Mutating a nanobody against a PilZ domain protein

The starting design was a nanobody with no settled place on its target, a PilZ domain-containing protein from Oceanospirillaceae: the two could not be modelled together with any confidence. All the structures and binding effects described here were predicted by computer, and none was measured.

Target sequence: MRNQQRFIRHPDEIPLELQVVEAVCDSAHLSMPLGLLCRSAAMLATGQQVSISTGDLAHAAAITGKIEWCRAHLDHYELHIRFTSDEHAQRMRMFEQVCHIRRYRQWVQEQQGRSLSEDEAALEWIAKYAALFPSNNL

Starting nanobody: QLQLVESGGGLVQAGGSLRLSCTASGSTGIQGWFRQGPGKEREFVAVIFSSGRRMYYVDSVKGRFTISRDNAKNTLYLQMNSLKSEDTAVYYCAAGPNEGLYLLDYWGKGTRVTVSS

A model of the two together, with the target as the first chain:
């Protein structure tokens, strides 16, 4: 079911930094296969391009996306971001799996009192969630 | 674009054995087997890390199934012993890229295993 939605929901517990940037030359595609859904304290306008940074989770070159829509909620905004290339979408998907594993590890510690190693959390996450994780090609 | 092709499925009597193979078109990182029984969601069966030294199984197959890999042949195996009717499913191979840590980006089309009583 989630693969049909063609977006990944970024976990609120893991920091994500967005910065508005000038348009990138290779960003003009109308049909991007994968998107990112995330929470923001600030409104961003449809069509704005952003640079996405994951803080200390990644060492790769910046990933850029374009705001497809921004919806207001009572105490935050929900952003839908489409990536400017398939390469950026794939790199973000790889990042998001690490983010979801870390959120899972935190959740298990907080809710069940189990201290998992990173490897143990990854194995449990794979067993429970990997088959359903959104992809460009699914 | 990594391609995965499963083989070795078929009809087998309960208590019997079957070995599944999954050949990849190139080098892989983490690899695993998943299955989908009739009217059920796809479920995890087993996973093996690229070194071939770490494996993890769902509890229902521990002691009966063995995952292994031959990196020289780009082939993943699942040895299934003491088969039960509840093992009836389409079995899917999954793999991540060689550089990926825990990513299962590529999936095969599946091979059917039917266990009769």
């Amino acid at each position: 079911m989630r693969n049909q939605q063609r977006f990944i929901r970024h976990p609120d517990e893991i920091p994500l930094e967005l910065q508005v940037v000038e348009a990138v030359c290779d960003s003009a595609h109308l049909s991007m296969p994968l998107g990112l859904l995330c929470r923001s304290a600030a409104m961003l306008a449809t069509g704005q391009q952003v640079s996405i940074s994951t803080g200390d989770l990644a060492h790769a070159a910046a990933i850029t996306g374009k705001i497809e829509w921004c919806r207001a909620h009572l105490d935050h905004y929900e952003l839908h971001i489409r990536f400017t290339s398939d390469e950026h979408a794939q790199r973000m998907r790889m990042f998001e799996q690490v983010c979801h594993i870390r959120r899972y590890r935190q959740w298990v510690q907080e809710q069940q009192g189990r201290s998992l190693s990173e490897d143990e959390a990854a194995l449990e996450w794979i067993a429970k969630y990997a088959a359903l994780f959104p992809s460009n090609n699914l | 674009q990594l391609q995965l092709v499963e083989s070795g499925g078929g009809l087998v009597q309960a208590g019997g054995s079957l070995r599944l193979s999954c050949t990849a078109s190139g080098s892989t990182g983490i690899q695993g087997w998943f299955r989908q029984g009739p009217g059920k969601e796809r479920e995890f069966v087993a996973v093996i890390f690229s070194s071939g030294r770490r494996m993890y199984y769902v509890d229902s197959v521990k002691g009966r199934f063995t995952i292994s890999r031959d990196n020289a042949k780009n082939t993943l195996y699942l040895q299934m012993n003491s088969l039960k009717s509840e093992d009836t499913a389409v079995y899917y191979c999954a793999a991540g890229p060689n550089e990926g840590l825990y990513l299962l980006d590529y999936w095969g089309k599946g091979t059917r295993v039917t266990v009769s009583s």

Residues are numbered sequentially along each chain, without an antibody numbering scheme. Each step mutated the template, meaning the best nanobody so far, and was compared with it.

Step 1 combined V to F at position 47 with Y to R at position 102. With the starting pose uncertain, neither old residue had contacts that could be trusted. Predicted binding was weaker, and both mutations were dropped. The nanobody still had no clear placement, so the loss could not be traced to either the added ring or the added charge.

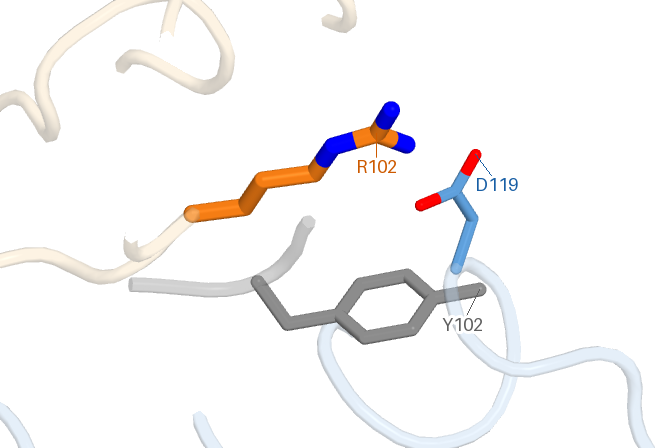
Y to R at position 102, with the old nanobody laid onto the new pose, the old side chain in gray, the new one in orange and target D119 in blue. Throughout, dashed lines are the polar contacts of just the one model drawn; some don't hold up in repeat predictions, and the text doesn't count them.

Step 2 changed Y to N at position 102, again replacing a tyrosine with no reliable contacts. Predicted binding became stronger, and this design became the template. The nanobody now had a defined pose, in which N102 formed a hydrogen bond to the target's D119. A compact, neutral side chain may have fitted where the large ring did not.

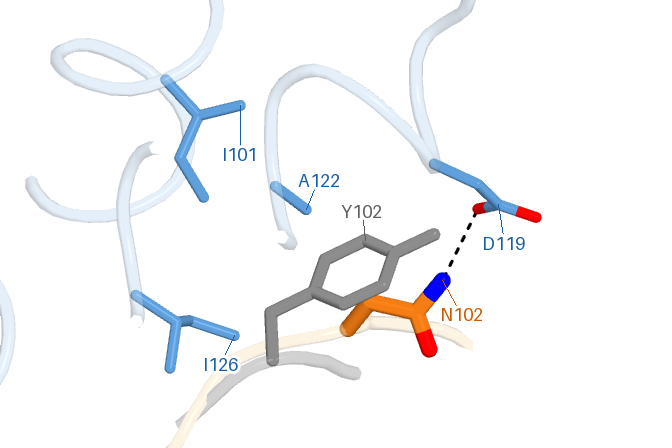
Y to N at position 102, with target I101, D119, A122 and I126.

In step 3, N to K at position 102 swapped the amide bonded to target D119 for a long, positively charged side chain. The result was weaker predicted binding, so N102 stayed. Lysine might have been expected to pair with the aspartate, but the pose became uncertain again. Its length or the cost of burying its charge may have outweighed any attraction, which would also fit the arginine in step 1.

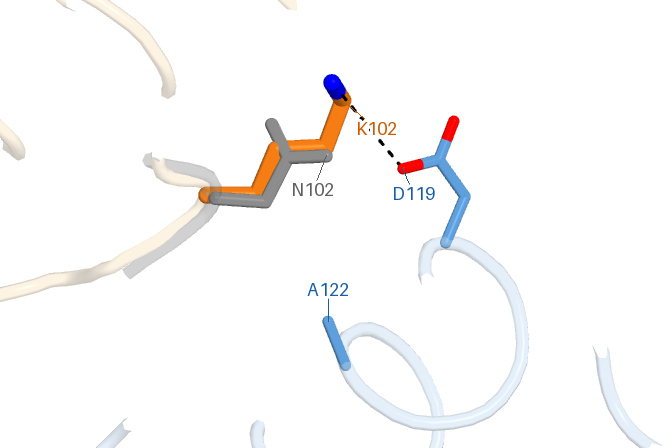
N to K at position 102, with target D119 and A122.

Step 4 was D to N at position 105. The aspartate had formed a salt bridge with the target's R93, hydrogen bonded to its Q90 and Q97, and rested against its M94. Predicted binding was much stronger, and N105 joined the template. The asparagine hydrogen bonded to target R93 and Q97 and stayed against M94, giving up the salt bridge and the bonds to Q90. Those contacts alone do not explain the gain. One possibility is that a neutral amide was easier than a carboxylate to take out of water beside the hydrophobic methionine.

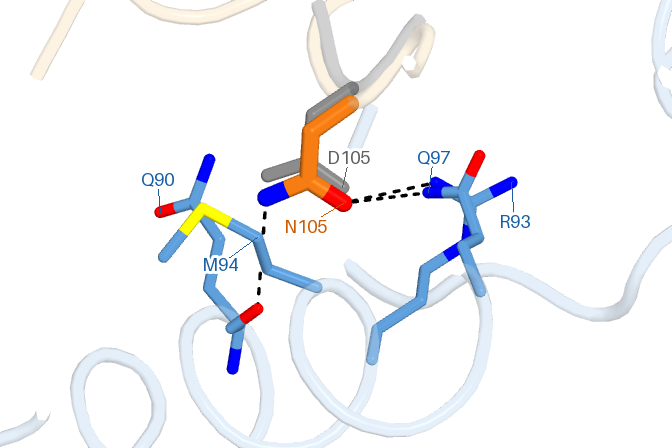
D to N at position 105, with target Q90, R93, M94 and Q97.

Step 5 introduced L to P at position 104, where the leucine lay against target I126 and its backbone hydrogen bonded to target Q97. This made predicted binding much weaker, and the leucine was kept. Proline still touched I126, and the nanobody's L103 gained a contact with target I101, but the backbone bond disappeared, as did the bond from N102 to target D119. Proline has no backbone NH to donate and restricts the chain's shape, so it probably distorted the binding loop.

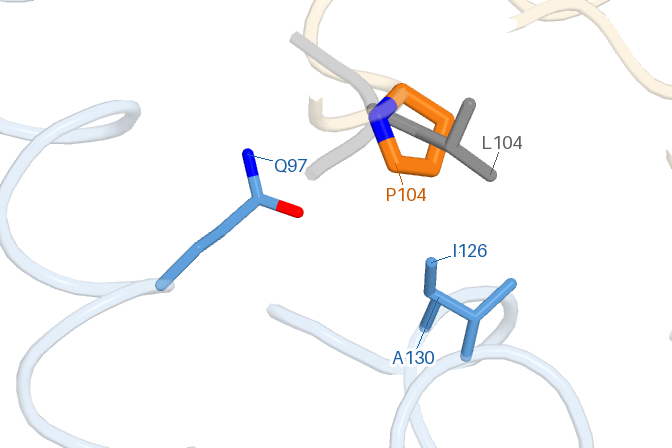
L to P at position 104, with target Q97, I126 and A130.

Step 6, L to S at position 104, put a small polar residue in place of the same leucine beside target Q97 and I126. Predicted binding was far weaker, and the template stood. The nanobody could no longer be placed reliably. Since serine retains a backbone NH, the result suggested that the leucine's hydrophobic bulk mattered in itself.

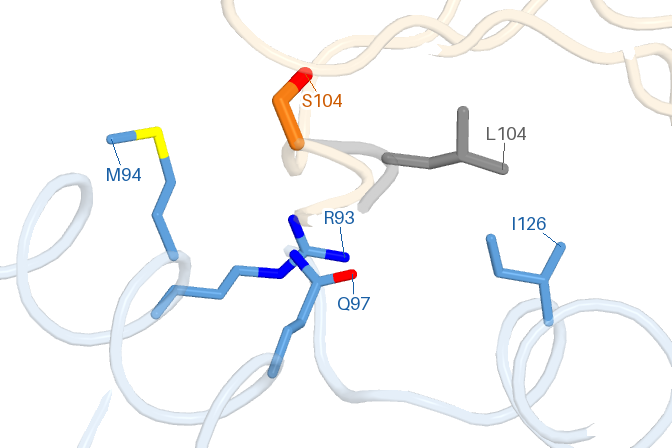
L to S at position 104, with target R93, M94, Q97 and I126.

Step 7 changed R to S at position 53, where the arginine had no consistent partner on the target. Predicted binding was about the same, and the mutation was not adopted. The serine found no partner either, so this position probably lay outside the interface.

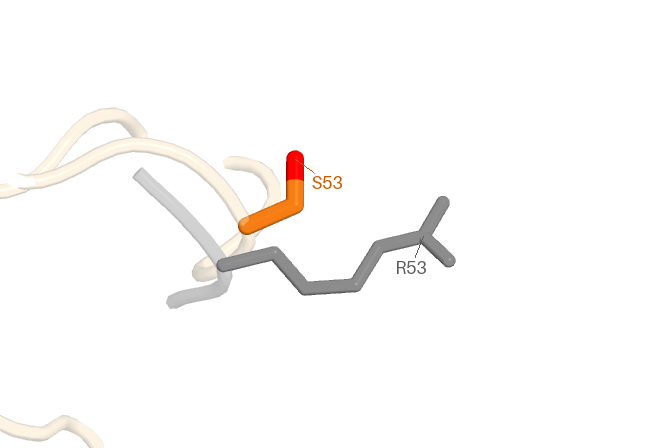
R to S at position 53, with no target residue near enough to draw.

In step 8, N to I at position 102 replaced the hydrogen bond partner of target D119 with a hydrophobic residue. Predicted binding held roughly level, and N102 remained. The isoleucine nestled against target D119 and A122, while the nanobody's F34 lost touch with target A130. The hydrogen bond was apparently replaceable. Across the residues tried here, modest size and lack of charge seemed to count for more than polarity.

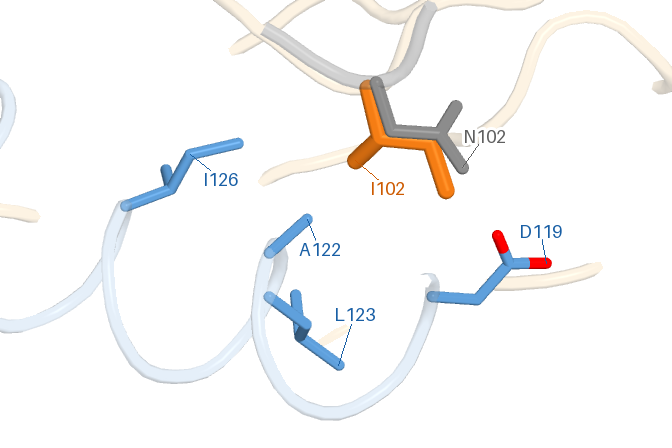
N to I at position 102, with target D119, A122, L123 and I126.

Step 9 paired F to H at position 49 with L to V at position 103. The phenylalanine had made no lasting contact, while the leucine had leaned on target M94 and Q97. Predicted binding came out stronger, and both mutations entered the template. H49 touched target D119 and hydrogen bonded to it, and V103 added target V98 to the leucine's contacts. The nanobody's I30 also met target L123 and I126, and its V47 met L123, although its R42 stopped packing against target A131. A new polar partner for D119, a snugger hydrophobic fit or both could account for the gain, as neither mutation was tested alone.

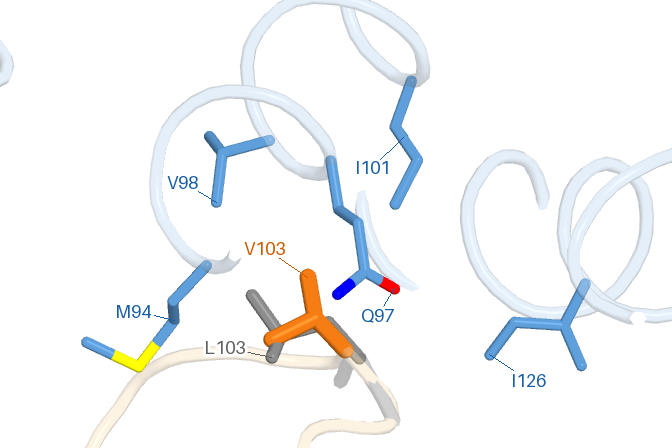
L to V at position 103, with target M94, Q97, V98, I101 and I126.

Step 10 combined I to N at position 30 with L to I at position 101. The old residue at 30 had touched target L123 and I126, and the one at 101 target M94. Little changed in predicted binding, and neither mutation was kept. N30 only grazed its neighbors, while the new isoleucine stayed on M94. The nanobody's H49 gained contact with target L123, and its L104 lost a backbone bond that the template made to target R93. These small shifts may have offset one another.

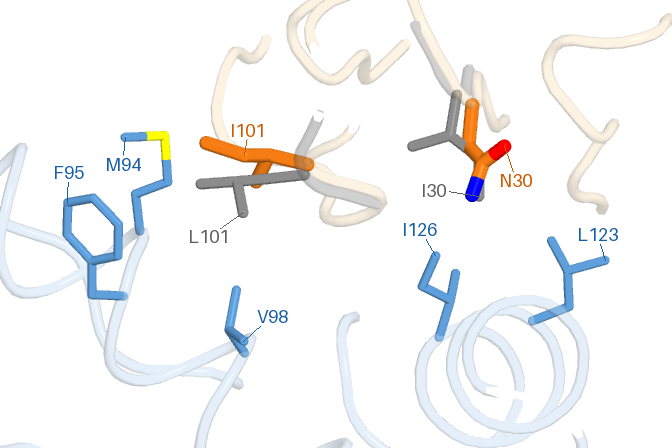
L to I at position 101 and I to N at position 30, with target M94, F95, V98, L123 and I126.

Step 11 was S to W at position 50, a site with no regular contact with the target. Predicted binding was essentially unchanged, so the serine stayed. Even the large tryptophan made no lasting contact, suggesting that it pointed clear of the interface.

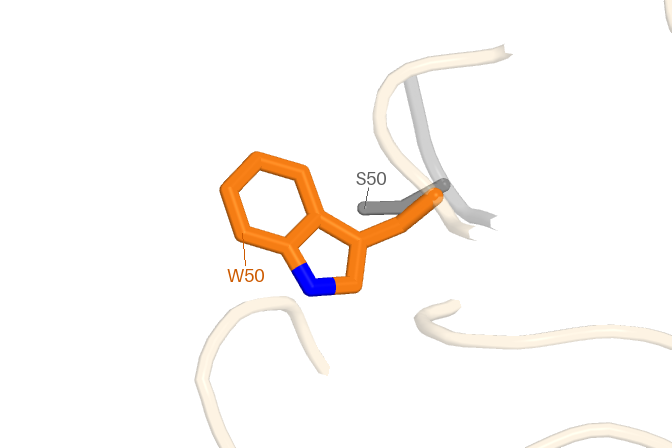
S to W at position 50, with no target residue near enough to draw.

Step 12 made the mutation P to R at position 97, where the nanobody's proline had sat against target M94. Predicted binding was neither clearly stronger nor weaker, and the template was retained. The arginine did not engage the target consistently, so the proline's contact had probably contributed little.

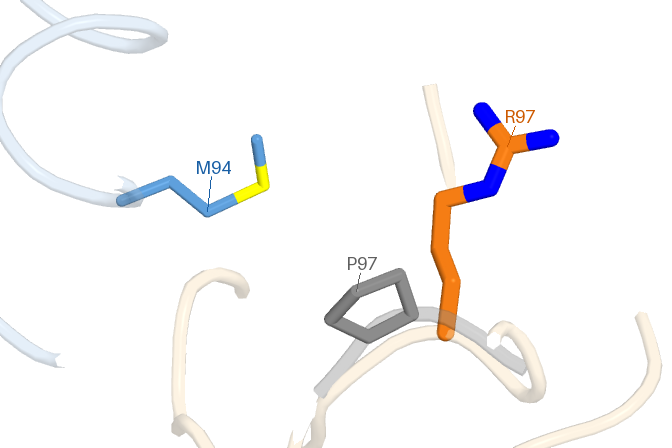
P to R at position 97, with target M94.

Step 13 brought together I to L at position 30 and Y to L at position 56. The isoleucine had contacted target L123 and I126, and the tyrosine target L123 and E124. The pair left predicted binding much as it was and was set aside. L30 kept only L123, whereas L56 kept the tyrosine's partners. An aliphatic side chain seemed able to cover this surface about as well as the ring.

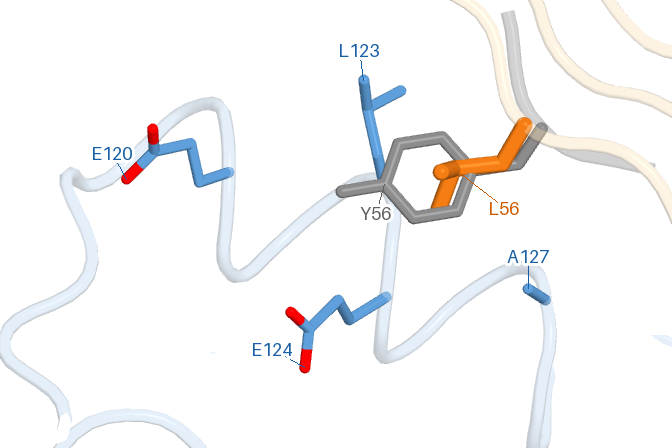
Y to L at position 56, with target E120, L123, E124 and A127.

Step 14 joined Y to F at position 56 with L to Y at position 104. Y56 had rested on target L123 and E124, while L104 had touched target I126 and bonded through its backbone to target R93 and Q97. Much weaker predicted binding followed, and both mutations were discarded. F56 only brushed its neighbors, and Y104 kept the leucine's contacts, so the contacts gave little explanation for so large a loss. A ring may have been too bulky at 104, particularly as position 56 had just tolerated a change, but the two effects were not separated.

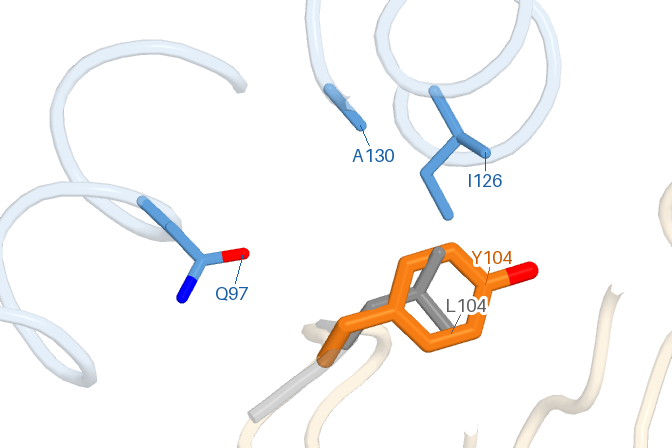
L to Y at position 104, with target Q97, I126 and A130.

In step 15, R to K at position 54 accompanied L to I at position 104. The arginine had made a salt bridge with target E120 and lain along target L123, and the leucine had engaged target R93, Q97 and I126. Predicted binding stayed comparable, and the template did not change. K54 kept L123 without the salt bridge, I104 preserved the leucine's contacts, and the nanobody's V103 slipped off target V98. Isoleucine probably served because it matches leucine in size and hydrophobic character.

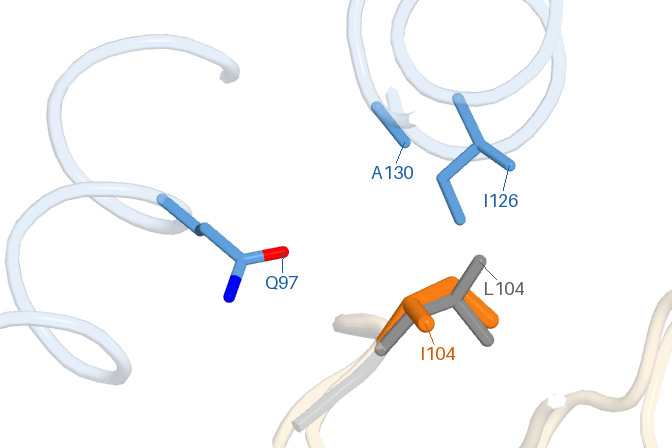
L to I at position 104, with target Q97, I126 and A130.

Step 16 combined R to L at position 54 with Y to T at position 56, replacing the arginine on target E120 and L123 and the tyrosine on target L123 and E124. There was no clear shift in predicted binding, and neither mutation was carried forward. L54 lay against target D119, E120 and L123, while T56 made only glancing contact with target L123 and A127. Neither the salt bridge nor the ring appeared essential, though the leucine's packing may have compensated for their loss.

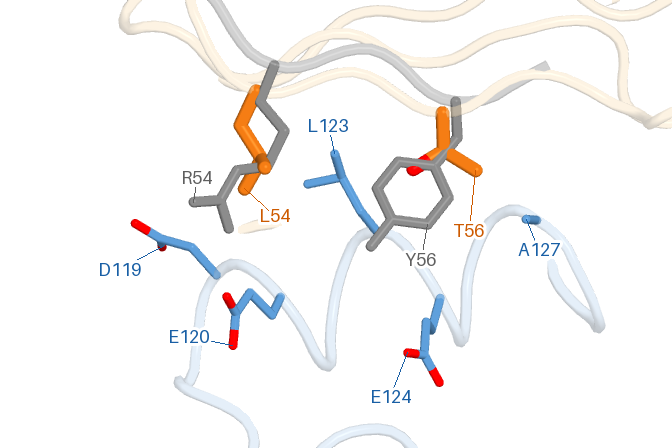
R to L at position 54 and Y to T at position 56, with target D119, E120, L123, E124 and A127.

The best design overall was the template from step 9. It carried F to H at position 49, Y to N at position 102, L to V at position 103 and D to N at position 105. Its predicted binding was much stronger than that of the starting design, and its interface was modelled with confidence.

Final nanobody: QLQLVESGGGLVQAGGSLRLSCTASGSTGIQGWFRQGPGKEREFVAVIHSSGRRMYYVDSVKGRFTISRDNAKNTLYLQMNSLKSEDTAVYYCAAGPNEGLNVLNYWGKGTRVTVSS

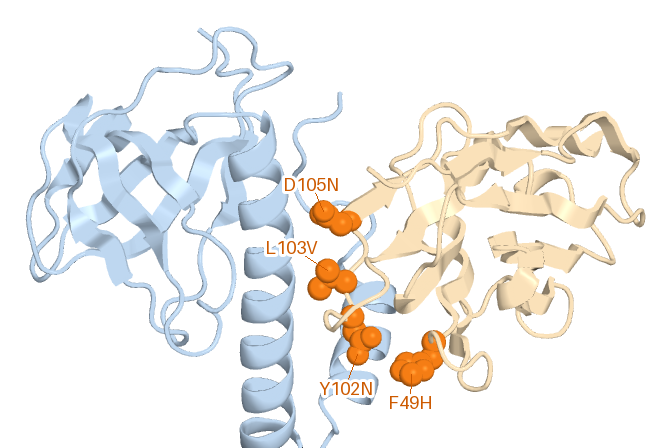
The whole final complex, with the target in pale blue, the nanobody in pale orange and the side chains that differ from the start as orange spheres.

The predictions favored a binder that covered a mostly helical patch of the target, including the hydrophobic M94, V98, L123 and I126, while offering hydrogen bonds to its R93, Q97 and D119. Nanobody positions 102 to 105 carried the core of that interface. Position 102 did best with a compact, uncharged residue such as asparagine or isoleucine. Position 104 called for a leucine-sized aliphatic side chain and a backbone free to hydrogen bond. At 105, neutral asparagine was strongly preferred to aspartate, even though its only contact in the final design was with target M94. Valine at 103 and histidine at 49 were favored as a pair.

Nanobody positions 30, 54, 56, 97 and 101 made more forgiving contacts, and the mutations at 50 and 53 offered nothing. The predictions argued against long, positively charged residues or tyrosine at 102, and against proline, serine and probably large rings at 104. Complementary charges were a poor guide on this surface, where neutral side chains of suitable size gave predicted binding that was as strong or stronger.